The target is a DUF6950 domain-containing protein from Brucella.

Target sequence: MSDMLKNFLSDEANRPFSWGFSDCVSTVDRWIRTCTGLSPLAWVDREYSDADGAASVLSDRGGLAVLVNRAMRSQGFVKTDAPTTGDVGLIFHNEKLCMAIHAGDCWFSHDEHGFIGAPLNAVWKAWRIKCQ

Starting minibinder sequence: SIIYLYYFLRLNPKTGKISPVDFPIEEDDPDFADILSDFGFPEEDLDSFFIYEIDESEYEDLDLSKFSASDFGDNGFLLVKVRKN

Every structure and binding effect described here is computed, not measured.

Round 1 swaps the binder's K to H at position 17, F to I at 23 and I to F at 35. On the target, K17 touches E95, F23 lies against L58, S59 and G63, and I35 meets A65, V66 and N69. In this model, the swaps appear to leave the binder worse at binding. The variant cannot be placed reliably, and no single swap can be blamed.

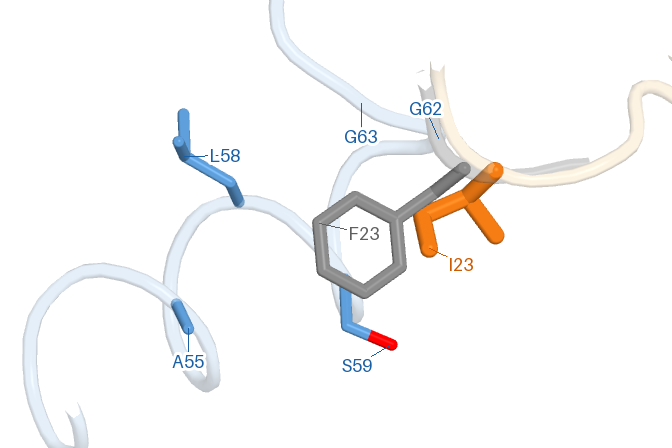
F to I at 23 near target L58, S59 and G63, with the old side chain gray, the new one orange and target residues blue. Only one of the repeated predictions is pictured each time, with dashes for its possible hydrogen bonds; a bond that most other predictions lack is treated as absent in the text.

Round 2 swaps D to L at loop position 22, where the aspartate touches target G63 and L64 and hydrogen-bonds to the backbone of L64 and A65. The modeled complex is greatly destabilized, with no dependable pose. Leucine's side chain cannot hydrogen-bond, so the loop probably loses an anchor.

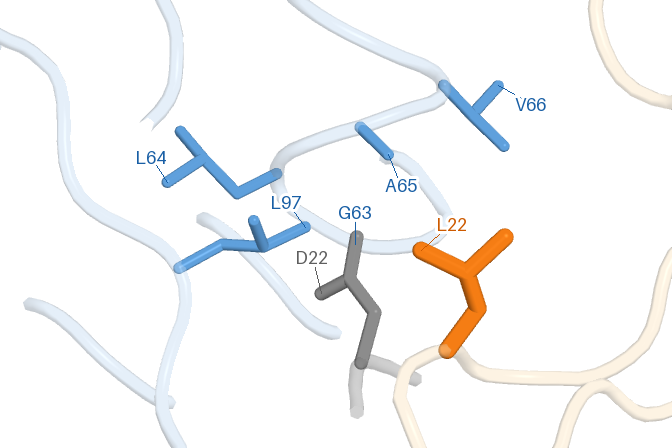
D to L at 22 near target G63, L64 and A65.

Round 3 swaps R to Y at position 10 and D to F at 34. R10 rests on target F92 and forms a salt bridge with E95, while D34 pairs with target R73. Judged against the baseline, predicted binding is much diminished. The pose is uncertain, but neither ring can supply the charge a salt bridge needs.

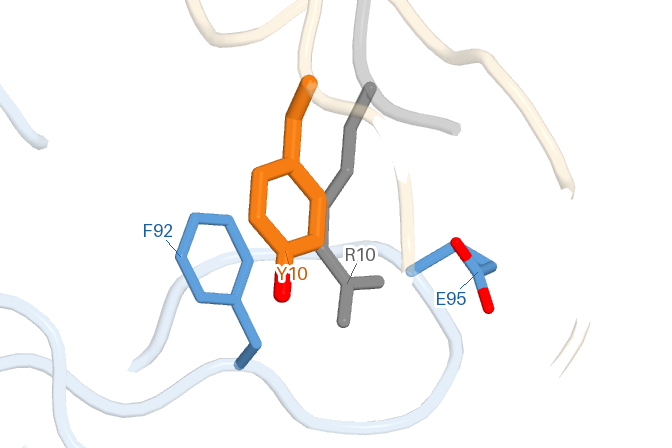
R to Y at 10 near target F92 and E95.

Round 4 swaps F to T at position 23, the residue beside target L58, S59 and G63, and D to Y at 38. D38, in the binder's first helix, pairs with target K79 and K125 and touches W124. Predicted affinity goes down, and no trustworthy pose emerges. Removing an acid from beside these lysines is a plausible cost, though the threonine may contribute.

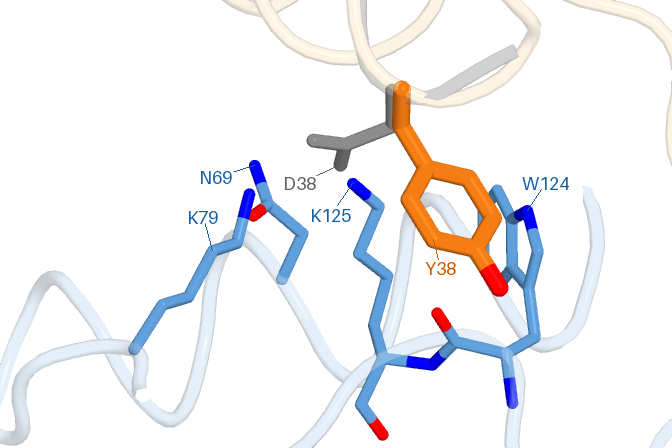
D to Y at 38 near target K79, W124 and K125, with the variant overlaid on the baseline pose.

Round 5 swaps only F to A at position 23, removing the ring that meets target L58, S59 and G63. Here the swap raises predicted binding, and the variant becomes the baseline. A23 just grazes target A65. Next door, D22 trades its side-chain bond to A65 for backbone-to-backbone hydrogen bonds with L64 and A65. Removing the ring may let this version of the loop settle against the target's main chain.

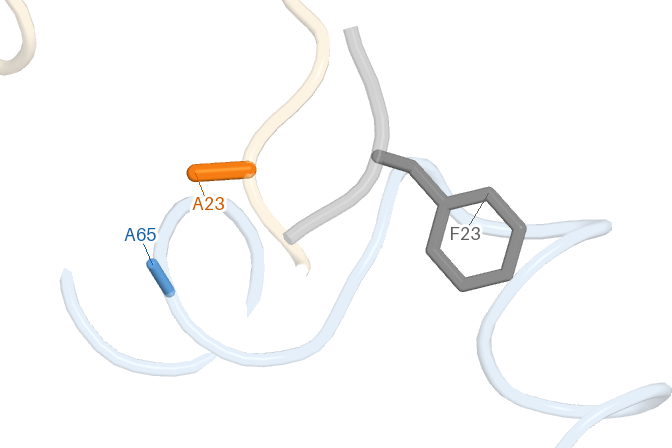
F to A at 23 near target A65, with the old binder overlaid on the new pose.

Round 6 swaps D to E at position 22 and P to S at 24. D22 touches target G63 and bonds to the backbone of L64 and A65, while P24 brushes G62 and V66. The model leaves this variant better able to bind, so both swaps carry forward. E22 keeps the backbone bond to L64 and reaches target K96 and the backbone of L97. S24 bonds backbone to backbone with G62. Glutamate's extra length and serine's backbone NH, which proline lacks, could each help.

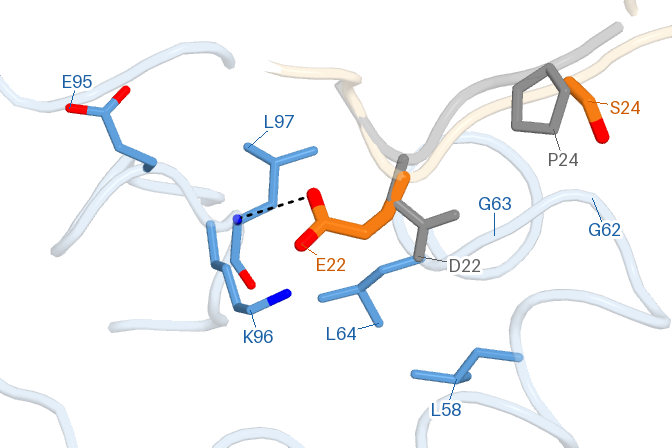
D to E at 22 and P to S at 24 near target G62, L64, K96 and L97.

Round 7 swaps R to K at position 10, the partner of target F92 and E95, and S to K at 24, which bonds to G62. In this model, the binder appears no better or worse at binding, and the baseline stays. K24 keeps the G62 bond and adds one to the backbone of target S59. K10 retains F92 but loses the salt bridge, and the binder's S19 and D34 let go of E95 and R73, respectively. Gains and losses may cancel.

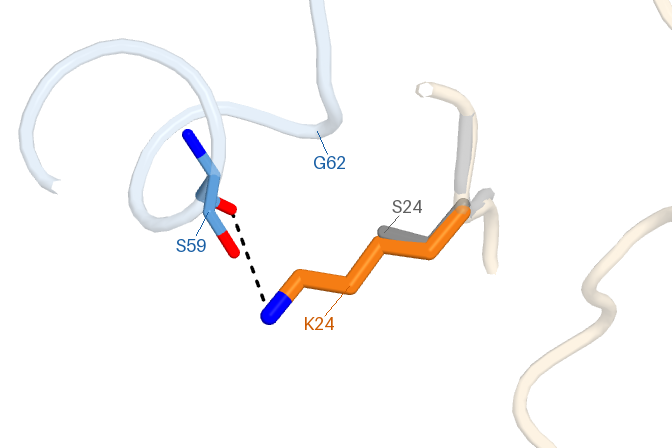
S to K at 24 near target S59 and G62.

Round 8 swaps F to Y at helix position 39, where the ring sits against target A65 and W124. The modeled complex is strongly destabilized. Y39 keeps W124 but loses A65, and its hydroxyl makes no hydrogen bond to the target. In this setting, an unpaired polar group in a greasy site may be the cost.

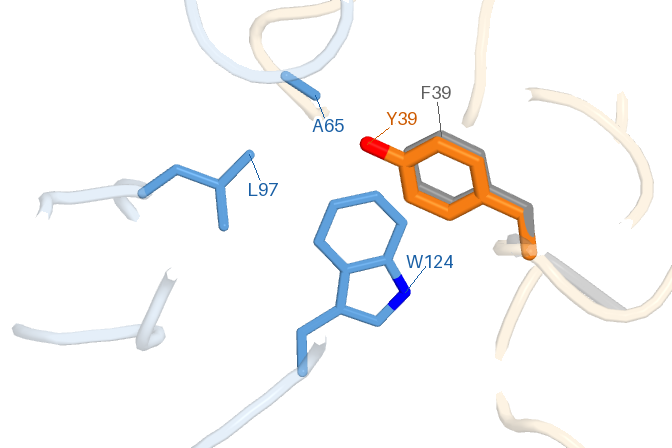
F to Y at 39 near target A65 and W124.

Round 9 swaps E to D at position 22, I to T at 35 and F to A at 77. On the target, E22 engages L64, K96 and L97, I35 rests on V66 and N69, and F77 covers F92 and W124. Against the baseline, predicted binding is sharply diminished. D22 keeps only the L64 backbone bond, T35 makes glancing contacts, and A77 has no lasting contact. Shorter reach and lost hydrophobic surface probably outweigh the binder's new bonds from D38 to target N69 and K125.

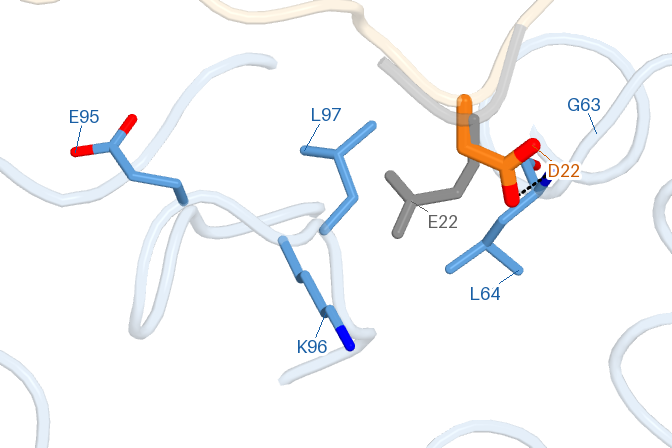
E to D at 22 near target L64, K96 and L97.

Round 10 swaps N to K at position 12, A to I at 23 and D to E at 38. N12 hydrogen-bonds to target E95, A23 skims G62, G63 and A65, and D38 engages K79, W124 and K125. Predicted affinity goes far down. With no reliable pose the cause is unclear, but keeping the charge at 38 does not protect this combination.

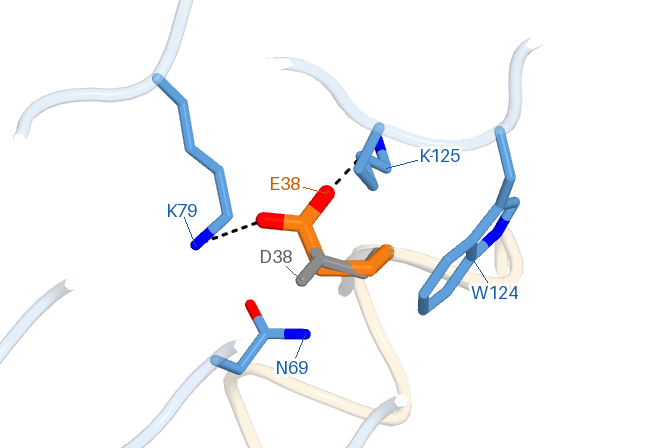
D to E at 38 near target K79, W124 and K125.

Round 11 swaps P to I at position 30, F to W at 39 and F to Y at 77. P30 brushes target R73, and both phenylalanines meet W124, with F39 also on A65 and F77 on F92. Here the swaps lower predicted binding greatly, leaving the pose unresolved. Enlarging both rings might crowd W124.

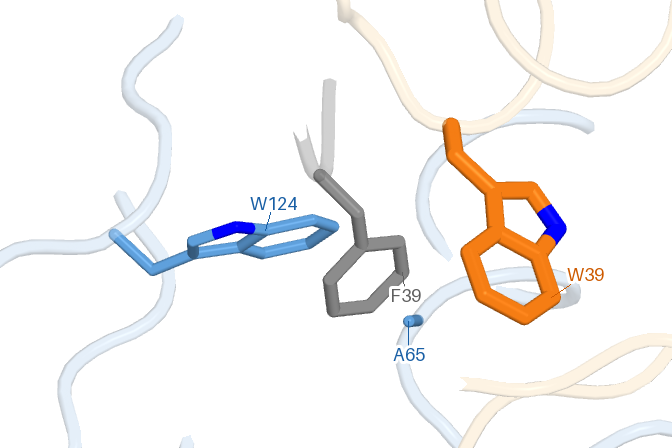
F to W at 39 near target A65 and W124, with the variant overlaid on the baseline pose.

Round 12 swaps I to F at position 25, D to T at 31 and F to Y at 77. I25 touches target V66, D31 pairs with R70 and R73, and F77 lies on F92 and W124. The variant is expected to be far less able to bind, and its placement is uncertain. Threonine gives up the charge facing the arginines, although either new ring could also fit poorly.

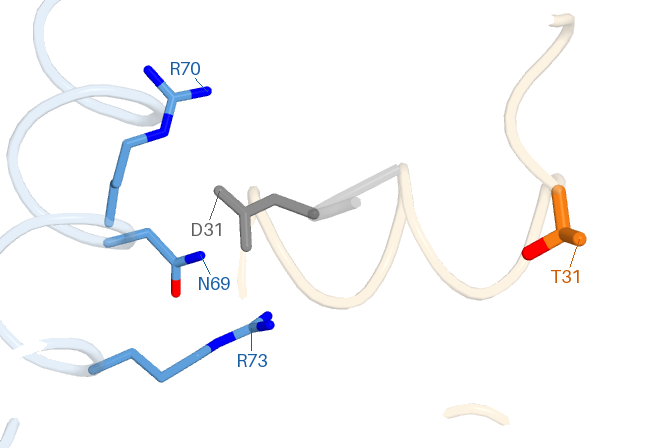
D to T at 31 near target R70 and R73, with the variant overlaid on the baseline pose.

Round 13 swaps R to A at position 10, D to H at 34 and F to V at 39. On the target, R10 holds F92 and E95, D34 engages N69, R73 and K79, and F39 meets A65 and W124. In this model, the binder appears much worse at binding. No firm pose is found, perhaps because charge pairing and ring contact go together.

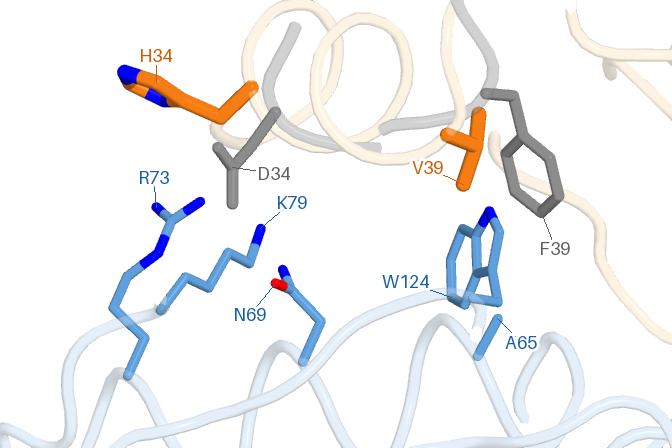
F to V at 39 and D to H at 34 near target A65, R73, K79 and W124, with the variant overlaid on the baseline pose.

Round 14 swaps N to M at position 12, D to E at 29 and D to N at 31. N12 bonds to target E95, both aspartates pair with R70, and D31 also reaches R73. The modeled complex is heavily destabilized and has no credible pose. Losing the hydrogen bond at 12 or the charge at 31 may be responsible.

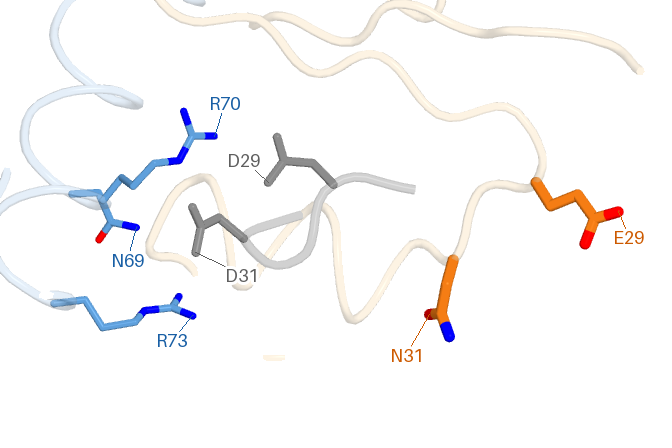
D to N at 31 and D to E at 29 near target R70 and R73.

Round 15 swaps T to K at position 15, which grazes target E95, and F to L at 77, the strand residue on F92 and W124. Relative to the baseline, predicted binding is greatly diminished. K15 still only grazes E95, while L77 makes no lasting contact and the binder's D38 loses its salt bridge to target K125. Leucine probably lacks the reach and flat face to cover these aromatic residues.

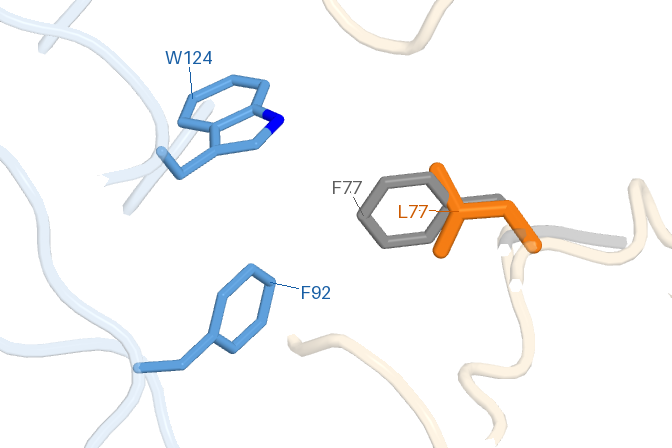
F to L at 77 near target F92 and W124.

Round 16 swaps N to D at position 12, a hydrogen-bond partner of target E95, and A to L at 23, which skims G62, G63 and A65. Predicted affinity goes down. L23 makes only faint contacts, and D12 puts negative charge beside E95. The binder's R10 and S19 lose their bonds to that glutamate, although K17 gains a salt bridge. Repulsion is the likely problem.

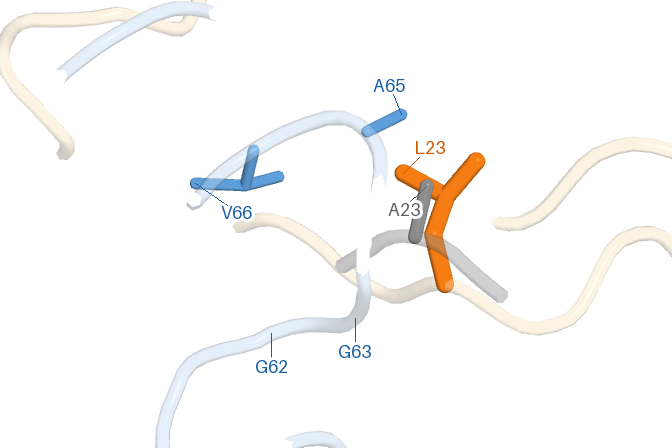
A to L at 23 near target G62, G63, A65 and V66.

Round 17 swaps F to L at position 8, A to F at 23 and F to Y at 39. F8 has no lasting target contact, A23 lightly meets G62, G63 and A65, and F39 rests on A65 and W124. Here the swaps raise predicted binding, and all carry forward. L8 reaches target W124, as does the binder's V21, and F23 now lies on A65 and V66. Y39 hydrogen-bonds to the backbone of target A65 and nestles among N69, L90, W124 and K125.

Tyrosine alone at 39 fared badly, and removing F23 once helped, so context seems to matter. The altered loop may seat the phenylalanine differently, and the tyrosine now has a bonding partner, but no swap can take sole credit.

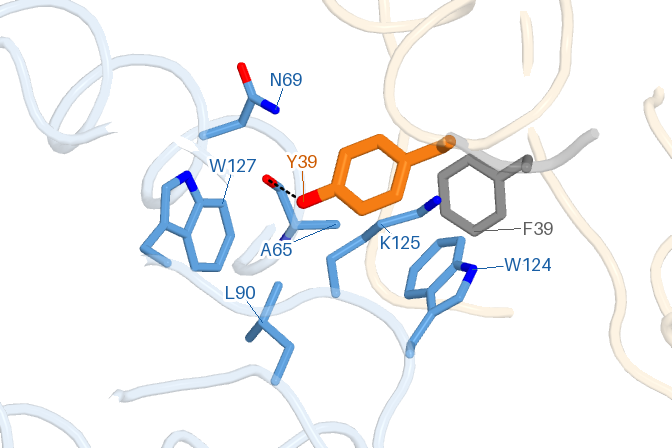
F to Y at 39 near target A65, N69, L90, W124 and K125.

This design is the best overall and is predicted to bind far better than the start, with a confidently modeled interface. Relative to the start, it has L8, E22, S24 and Y39.

Final sequence: SIIYLYYLLRLNPKTGKISPVEFSIEEDDPDFADILSDYGFPEEDLDSFFIYEIDESEYEDLDLSKFSASDFGDNGFLLVKVRKN

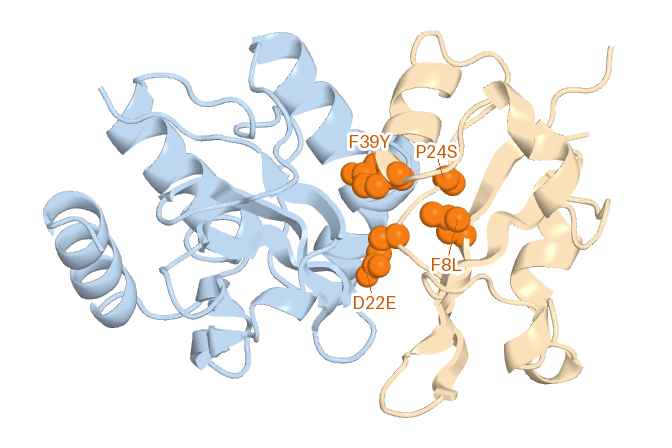
The final complex, with the target pale blue, the binder pale orange and side chains that differ from the start as orange spheres.

The predictions favor a binder that covers the target's F92, L97 and W124 with hydrophobic side chains: L8, V21 and especially F77. Position 39 suits phenylalanine, or tyrosine where its hydroxyl finds a partner, while I35 and F23 cover the target helix around V66. Binder positions 22 to 24 should hydrogen-bond to the target backbone at G62, L64 and A65, with glutamate at 22 also reaching L97.

Around this core, the predictions favor acids at binder positions 29, 31 and 38 facing target R70, R73 and K79, and R10, N12 and S19 around target E95. They disfavor leucine at 22 and, on the evidence of combined swaps, an acid at 12, smaller side chains at 35, 39 or 77, and loss of the interface acids.